Interviewer: The target is the bacterial CRISPR-associated protein Cas2: MKQAIWLSYDLGVRGDYEGLYAWLDKHQAKECGDNIAHFIYDYTDSLRDDLKADLAQAVQLDKRSRLYVIYQNSDTQTIKGTFLFGGRKASPWLGFADATEEQTDDGA

The starting nanobody is: QLQLVESGGGLVQAGGSMRLSCAASGSFDAIFSGWHRQAPGKQRELVAAIILDNLLYDDSVKGRFTISRDNTKNTVYLQMNSLKVEDTAVYYCARMDQDGGEEAYWGQGTQVTVSS

Predicted structure:
């Protein structure tokens, strides 16, 4: 089954962009803006599950990795989206208290 | 109920400019905010979007259209410059709320007509 998708990615400052870019190039992806790729993905049963498995094998991901897919059925004009990895972007200040507490100053 | 209200459409001469607005009626933490358009006899197509914090433009509008948002007003804008007759369409706002599931909410659409 084939589906045109937009993949939004944020692997963080030190993420495996080399792995992701190689994967995108293999899929003949077009850049559609900063950190957004557009291409047709060929899947078997579940678009989300196939993308998750494929990307996990091809790219070194961690808990800061955020990959979000959007797709549109051209026949129904439905737009859907889901996270493949990661979740909502937190507020810029989120975790500053935890970072202070997590530092070795407290002996944790 | 959460509603999207589009505004700013109308008639404009080719080469002119127009700004569309899409306001949400309540608090709205959007993962996706996008503008689509549908010309007569054509499929609805994505024109520009903000996905998380990344900007997307269709090739046909790159350099002419700018999408932006004001989170304090829960509003997404589409600034359209150097308008062409082929930009004539009904423009729809679509937004995906993080808490609203995986499907987008749609506005009612606003007509943009570009005359030569």
């Amino acid at each position: 089954m084939k589906q045109a998708i937009w993949l939004s990615y944020d692997l963080g400052v030190r993420g495996d962009y080399e792995g992701l870019y190689a994967w995108l190039d293999k899929h003949q992806a077009k850049e559609c803006g900063d950190n957004i790729a557009h291409f047709i993905y060929d899947y078997t049963d579940s678009l989300r599950d196939d993308l998750k498995a494929d990307l996990a094998q091809a790219v070194q991901l961690d808990k800061r990795s955020r990959l979000y897919v959007i797709y549109q059925n051209s026949d129904t004009q439905t737009i859907k989206g889901t996270f493949l990895f990661g979740g909502r972007k937190a507020s810029p200040w989120l975790g500053f208290a935890d970072a202070t507490e997590e530092q070795t100053d407290d002996g944790a | 109920q959460l509603q999207l209200v589009e505004s700013g459409g109308g008639l404009v001469q080719a080469g002119g400019s127009m700004r569309l607005s899409c306001a949400a009626s309540g608090s709205f933490d959007a993962i996706f905010s996008g503008w689509h358009r549908q010309a007569p006899g054509k499929q609805r197509e994505l024109v520009a979007a903000i996905i998380l914090d990344n900007l997307l433009y269709d090739d046909s509008v790159k350099g002419r259209f700018t999408i932006s948002r004001d989170n304090t007003k829960n509003t997404v804008y589409l600034q359209m410059n150097s308008l062409k007759v082929e930009d004539t369409a009904v423009y729809y706002c679509a937004r995906m709320d993080q808490d609203g599931g995986e499907e987008a909410y749609w506005g009612q659409g606003t007509q943009v007509t570009v005359s030569s």

Every structure and binding outcome discussed here is computed rather than measured.

Numbering each chain sequentially, what does Leu55→Phe in the binder's CDR2 do?

Designer: Computed binding is essentially unchanged. Either side chain only grazes target Cys32, Gly33, Asp34 and Ile36, so the ring seems to have little to grip. The starting design remains the template, the best so far and the basis for each new mutant.

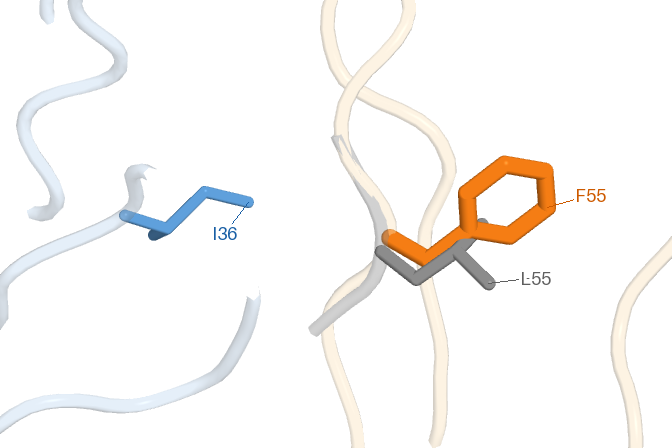
Leu55→Phe beside target Ile36, with the old side chain gray, the new one orange and the target blue. Here and below, any dashes link polar atoms that lie close in one sampled model; some don't hold up in repeat predictions, and the text doesn't count them.

Interviewer: What about Met96→Gln/Asp99→Ser/Glu102→Asp in CDR3?

Designer: It is predicted to be severely damaging. In the template, Met96 lies against target Ile79, Lys80 and Gly81, while Glu102 hydrogen-bonds to target Gly81 and Thr82. The mutant cannot be placed reliably, but a more polar residue at 96 or a shorter reach at 102 could weaken the hold on this strand.

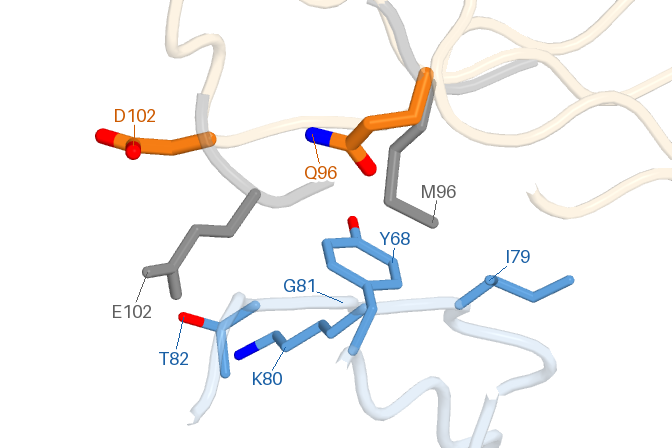
Glu102→Asp/Met96→Gln overlaid on the template's pose, with target Ile79 to Thr82.

Interviewer: And Asn54→Arg/Gln98→Ser/Asp99→Ser, spanning CDR2 and CDR3?

Designer: Computed binding goes down. The template's Asn54 hydrogen-bonds to target Ser8 and the Asn35 backbone, and its Gln98 to target Arg88. Arginine may be too long for the first role and serine too short for the second, though the mutant's pose is uncertain.

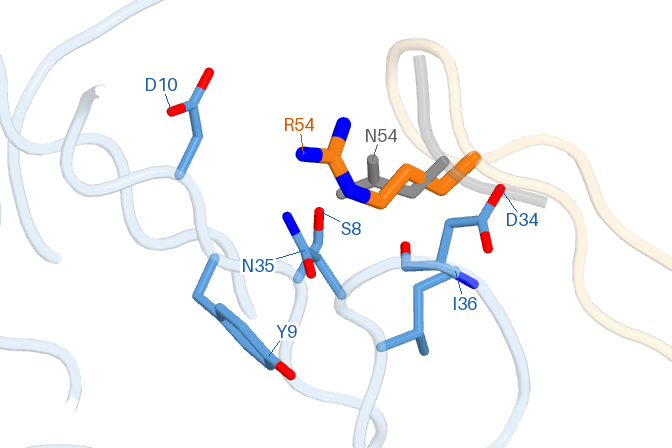
Asn54→Arg with target Ser8, Asp10, Asp34 and Asn35.

Interviewer: How does Phe32→Gln in CDR1 fare?

Designer: This substitution alone sends computed binding far down. Phe32 rests on target Ile70, a hydrophobic strand residue. No dependable pose emerges with glutamine, whose polar amide is probably a poor replacement for the ring on that surface.

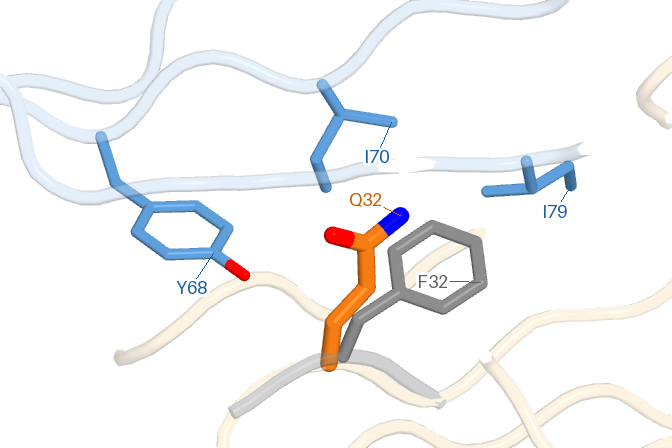
Phe32→Gln overlaid on the template's pose, with target Tyr68, Ile70 and Ile79.

Interviewer: What happens with Met96→Ala/Asp99→Ala/Glu103→Arg in CDR3?

Designer: Computed binding drops sharply, and the binder's placement is unresolved. Alanine would remove most of Met96's surface against target Ile79 to Gly81, and arginine would put a positive charge where Glu103 meets target Lys80. Either could contribute.

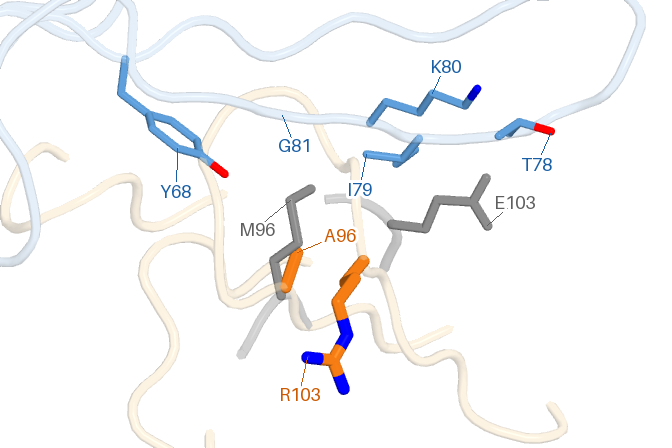
Met96→Ala/Glu103→Arg overlaid on the template's pose, with target Thr78 to Gly81.

Interviewer: And Ile31→Tyr/Glu102→Gln/Ala104→Lys, in CDR1 and CDR3?

Designer: That combination is predicted to be very damaging. The template's Ile31 sits against target Tyr68 and Phe83, while Glu102 and Ala104 pair backbone to backbone with target Gly81 and Ile79. Extra bulk at 31 or 104 might disrupt this close fit, but there is no trustworthy pose to confirm it.

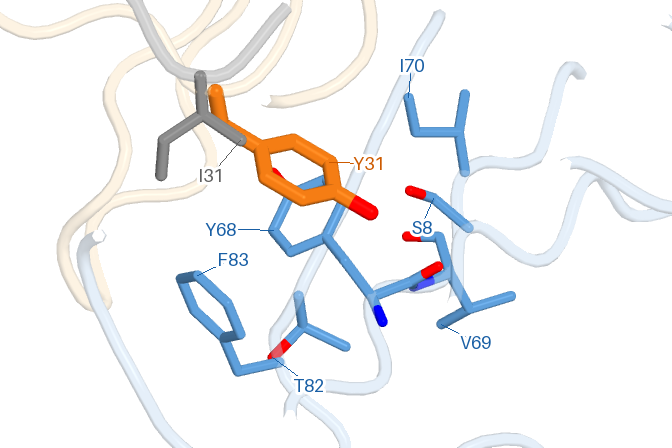
Ile31→Tyr overlaid on the template's pose, with target Tyr68, Ile70 and Phe83.

Interviewer: What does Leu55→Ile/Tyr57→Leu/Asp97→Glu do, across CDR2 and CDR3?

Designer: Computed binding goes up, and this mutant becomes the template. The substituted residues' contacts don't explain why: 55 stays peripheral, 57 keeps its backbone bond to target Cys32, and 97 has no stable partner. Nearby, binder Ile51 gains a backbone hydrogen bond to target Ser8 and binder Asn54 loses contact with target Asp34, so CDR2 may settle differently.

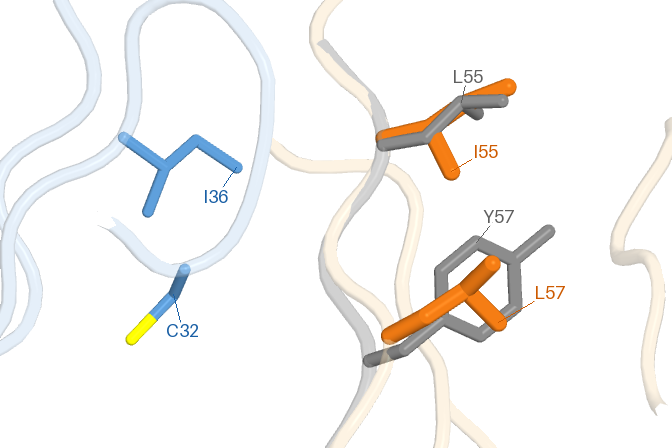
Leu55→Ile/Tyr57→Leu with target Cys32 and Ile36.

Interviewer: How about Asp29→Ser/Asn54→Arg/Glu102→Gly, one in each CDR?

Designer: Computed binding falls steeply. Ser29 gives up a salt bridge to target Arg88. Arg54 forms one with target Asp10 but loses asparagine's hydrogen bonds to target Ser8, Tyr9 and Asn35, and binder Ile51's bond to Ser8 goes too. Gly102 keeps its backbone pairing. New links from binder Ile55 to target Asp34 and binder Asp99 to Arg88 apparently cannot compensate.

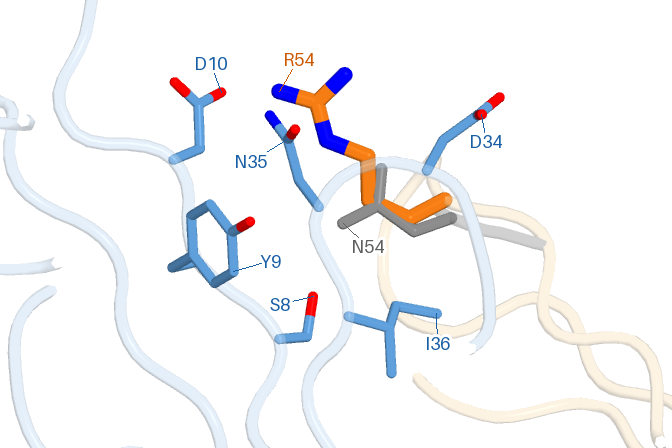
Asn54→Arg with target Ser8, Tyr9, Asp10 and Asn35.

Interviewer: And the aromatic set Asn54→Phe/Leu57→Trp/Glu102→Phe?

Designer: It is predicted to be highly damaging, with no clear docking arrangement. Phenylalanine cannot supply Asn54's side-chain hydrogen bonds. Binder positions 57 and 102 hold target Cys32 and Gly81 through the backbone, a pairing that large rings might disturb.

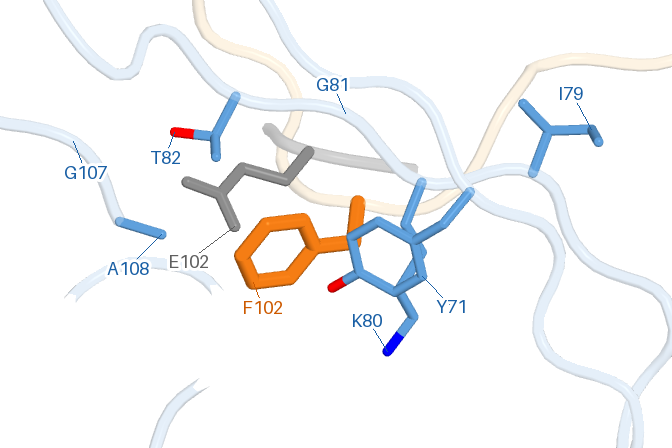
Glu102→Phe overlaid on the template's pose, with target Tyr71 and Ile79 to Thr82.

Interviewer: What about the reversion Leu57→Tyr on its own?

Designer: Computed binding decreases, so leucine stays. Tyr57 lacks the backbone bond to target Cys32, while binder Leu52 loses contact with target Arg66 and binder Asn54 its bond to target Tyr9. Tyrosine does make the Cys32 bond in the starting design, so its effect probably depends on the surrounding sequence.

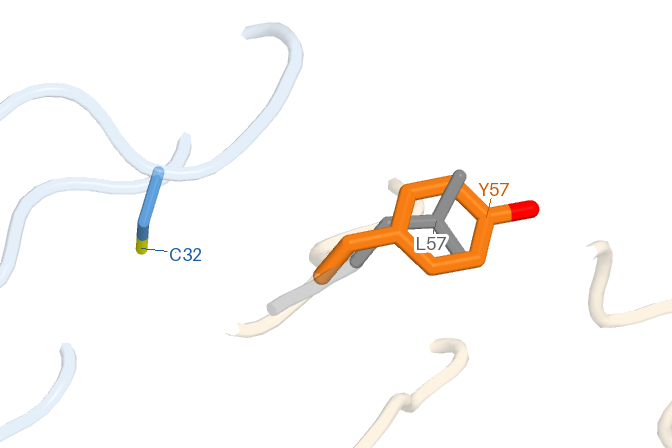
Leu57→Tyr beside target Cys32.

Interviewer: What comes of Ile31→Val/Leu56→Tyr/Glu97→Asp?

Designer: Computed binding goes down a long way. In the template's CDR2, Leu56 nestles among target Trp6, Cys32 and Ile36. Tyrosine may be too large or polar for that patch, and valine would offer target Tyr68 and Phe83 less surface. Without a reliable pose, the cause stays open.

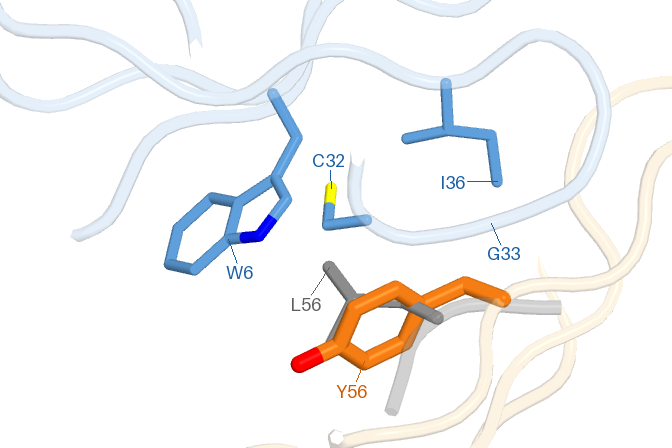
Leu56→Tyr with target Trp6, Cys32 and Ile36.

Interviewer: And Asp29→Phe/Ile51→Tyr/Asp53→Gly, in CDR1 and CDR2?

Designer: The prediction is severe damage, with no settled pose. The template's Asp29 and Asp53 form salt bridges with target Arg88 and Arg66, and both acids are removed. Tyrosine may also overfill Ile51's place among target Ser8, Ile36, Tyr68 and Ile70.

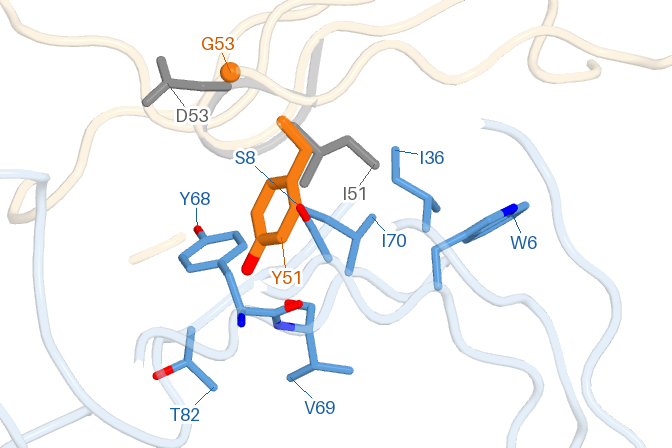
Ile51→Tyr/Asp53→Gly overlaid on the template's pose, with target Ser8, Ile36, Tyr68 and Ile70.

Interviewer: How does Phe32→Val/Leu52→Phe/Gln98→Lys compare?

Designer: Computed binding is far lower, and the mutant's contacts are uncertain. Valine would shrink Phe32's coverage of target Ile70 and Ile79. Phenylalanine could crowd Leu52's site by target Arg66, Tyr68 and Phe83, and lysine would bring a like charge toward target Arg88.

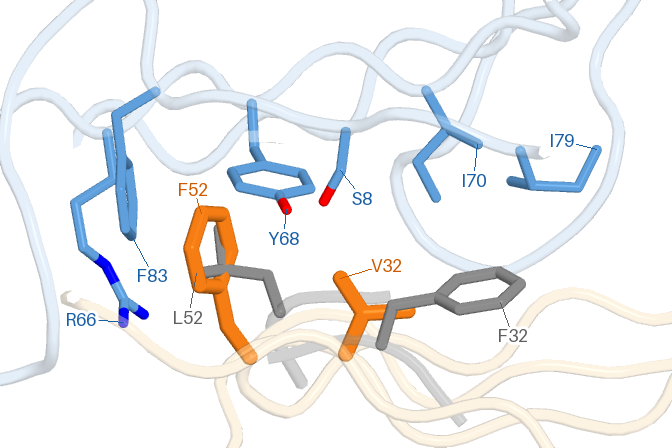
Leu52→Phe/Phe32→Val with target Arg66, Tyr68, Ile70, Ile79 and Phe83.

Interviewer: What does Asn54→Leu do alone?

Designer: It is predicted to be strongly damaging, leaving no convincing pose. Leucine is close to asparagine in size but lacks its amide. That points to the hydrogen bonds with target Ser8 and the Tyr9 and Asn35 backbones as this position's main contribution.

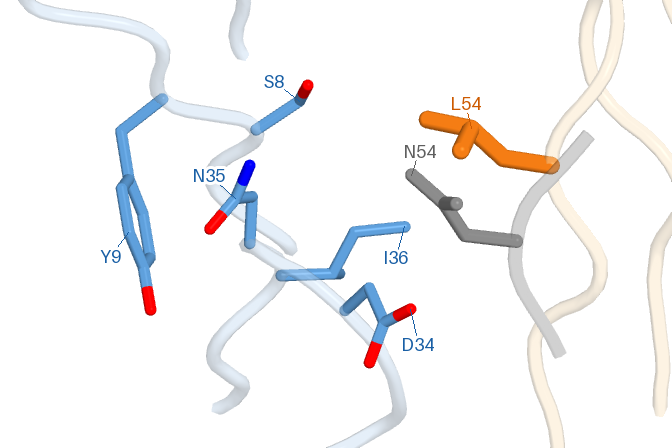
Asn54→Leu with target Ser8, Tyr9, Asn35 and Ile36.

Interviewer: And Ile31→Glu in CDR1?

Designer: This is predicted to be advantageous, and it enters the template. Glu31 still lies against target Tyr68 and Phe83 and adds a salt bridge to target Arg66, plausibly the source of the gain. Binder Leu52 also reaches target Leu67, although binder Leu57 loses its backbone bond and Asn54 some packing against target Asn35.

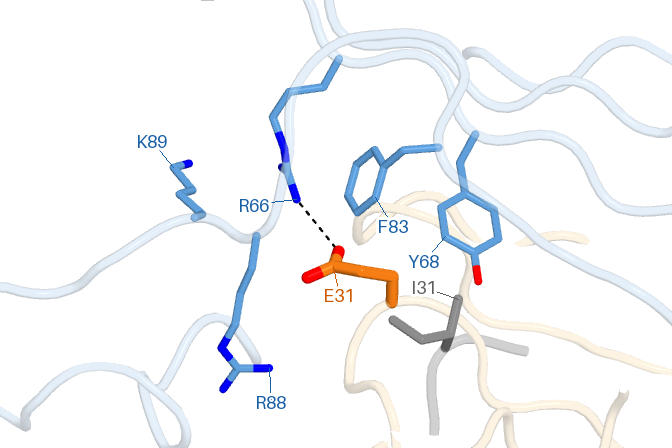
Ile31→Glu with target Arg66, Tyr68 and Phe83.

Interviewer: What about Ile51→Glu/Asp53→Tyr/Ala104→Val?

Designer: Computed binding drops heavily, and the binder has no well-defined position. Glu51 would push a charge toward target Ile36, Tyr68 and Ile70, a largely nonpolar surface. Branched Val104 might hinder backbone pairing with target Ile79. Asp53 has no lasting contact to lose in this template.

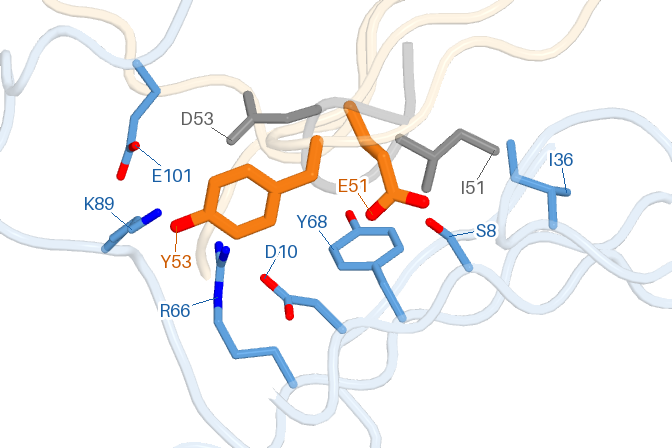
Ile51→Glu/Asp53→Tyr overlaid on the template's pose, with target Ser8, Ile36, Arg66 and Tyr68.

Interviewer: And Asn54→Ile/Leu56→Trp/Gln98→Trp?

Designer: This too is predicted to be very damaging. Asn54's amide is gone again, and tryptophan may not fit Leu56's patch by target Trp6. Gln98 has no consistent partner in this template, and the mutant's pose is too doubtful to show what Trp98 does.

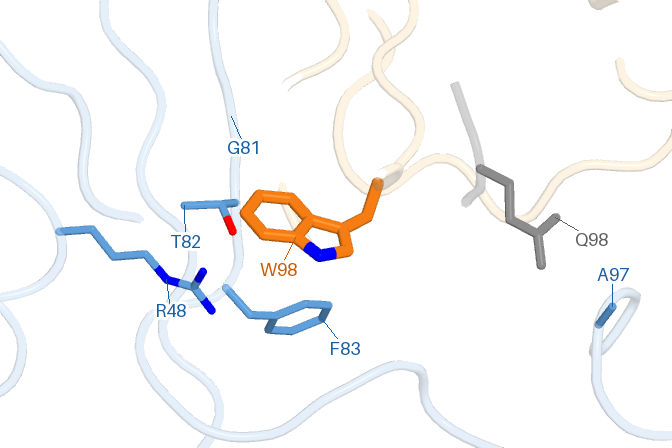
Gln98→Trp overlaid on the template's pose, with target Arg48, Gly81, Thr82 and Phe83.

Interviewer: How does Glu31→Ile/Leu57→Tyr/Met96→Ile turn out?

Designer: Computed binding rises, making this the template. Ile31 gives up the bridge to target Arg66 but keeps its aromatic neighbours, and Tyr57 only brushes target Cys32, as leucine does by this stage. Ile96 retains target Lys80 but loses Ile79. Elsewhere, binder Asp99 gains a salt bridge to target Arg88, and binder Glu102 settles against target Gly81. Isoleucine may reposition CDR3, but its effect isn't isolated from the two reversions.

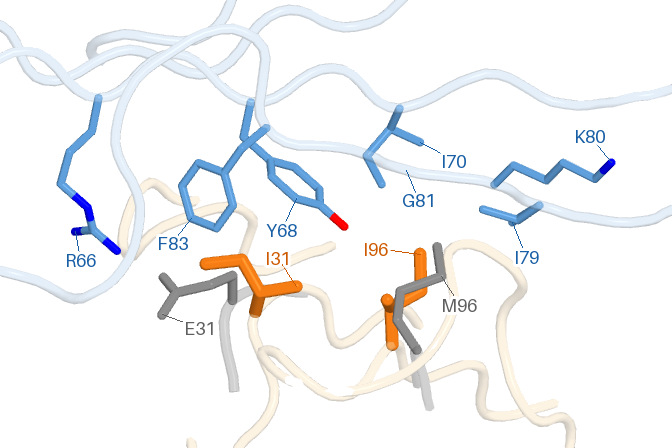
Met96→Ile/Glu31→Ile with target Arg66, Tyr68, Ile79, Lys80 and Phe83.

Interviewer: Which design is best overall?

Designer: That last mutant, whose predicted binding is far above the start's, with a confidently modelled interface. Its net substitutions are Leu55→Ile/Met96→Ile/Asp97→Glu, giving: QLQLVESGGGLVQAGGSMRLSCAASGSFDAIFSGWHRQAPGKQRELVAAIILDNILYDDSVKGRFTISRDNTKNTVYLQMNSLKVEDTAVYYCARIEQDGGEEAYWGQGTQVTVSS

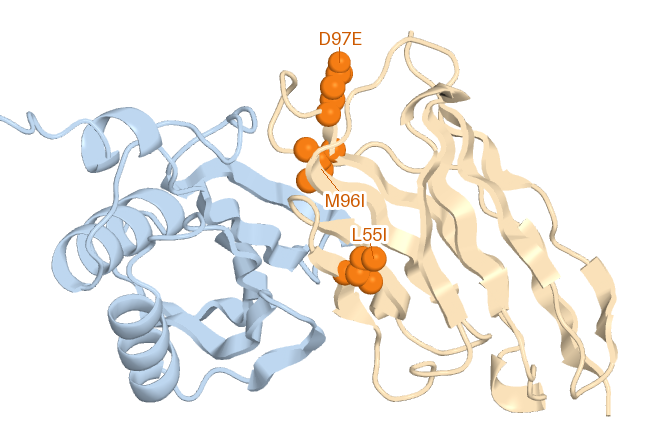
The final complex, with Cas2 pale blue, the binder pale orange and side chains differing from the start as orange spheres.

Interviewer: So what does Cas2 want from a binder?

Designer: The predictions favor hydrophobic side chains fitted to its strands: binder Phe32 on target Ile70 and Ile79, binder Ile51 and Leu52 around target Tyr68, and binder Leu56 by target Trp6 and Ile36. Framework Leu46, His36 and Trp106 extend that cover. Binder position 31 accepts isoleucine or glutamate, both lying against target Tyr68 and Phe83.

They also favor a small hydrogen-bonding amide at binder 54, acidic residues facing target Arg66 and Arg88, and backbone pairing from binder 102 and 104 to target Gly81 and Ile79. A sizeable nonpolar residue seems preferred at binder 96, while 55 is permissive and 57 depends on context.

The clearest things to avoid are trading the binder's Phe32 ring for a polar group or its Asn54 amide for a hydrophobic one. Bulkier residues at 51, 52, 56 and 104, and positive charges near target Lys80 or Arg88, also look unfavorable, though that evidence comes only from combined substitutions.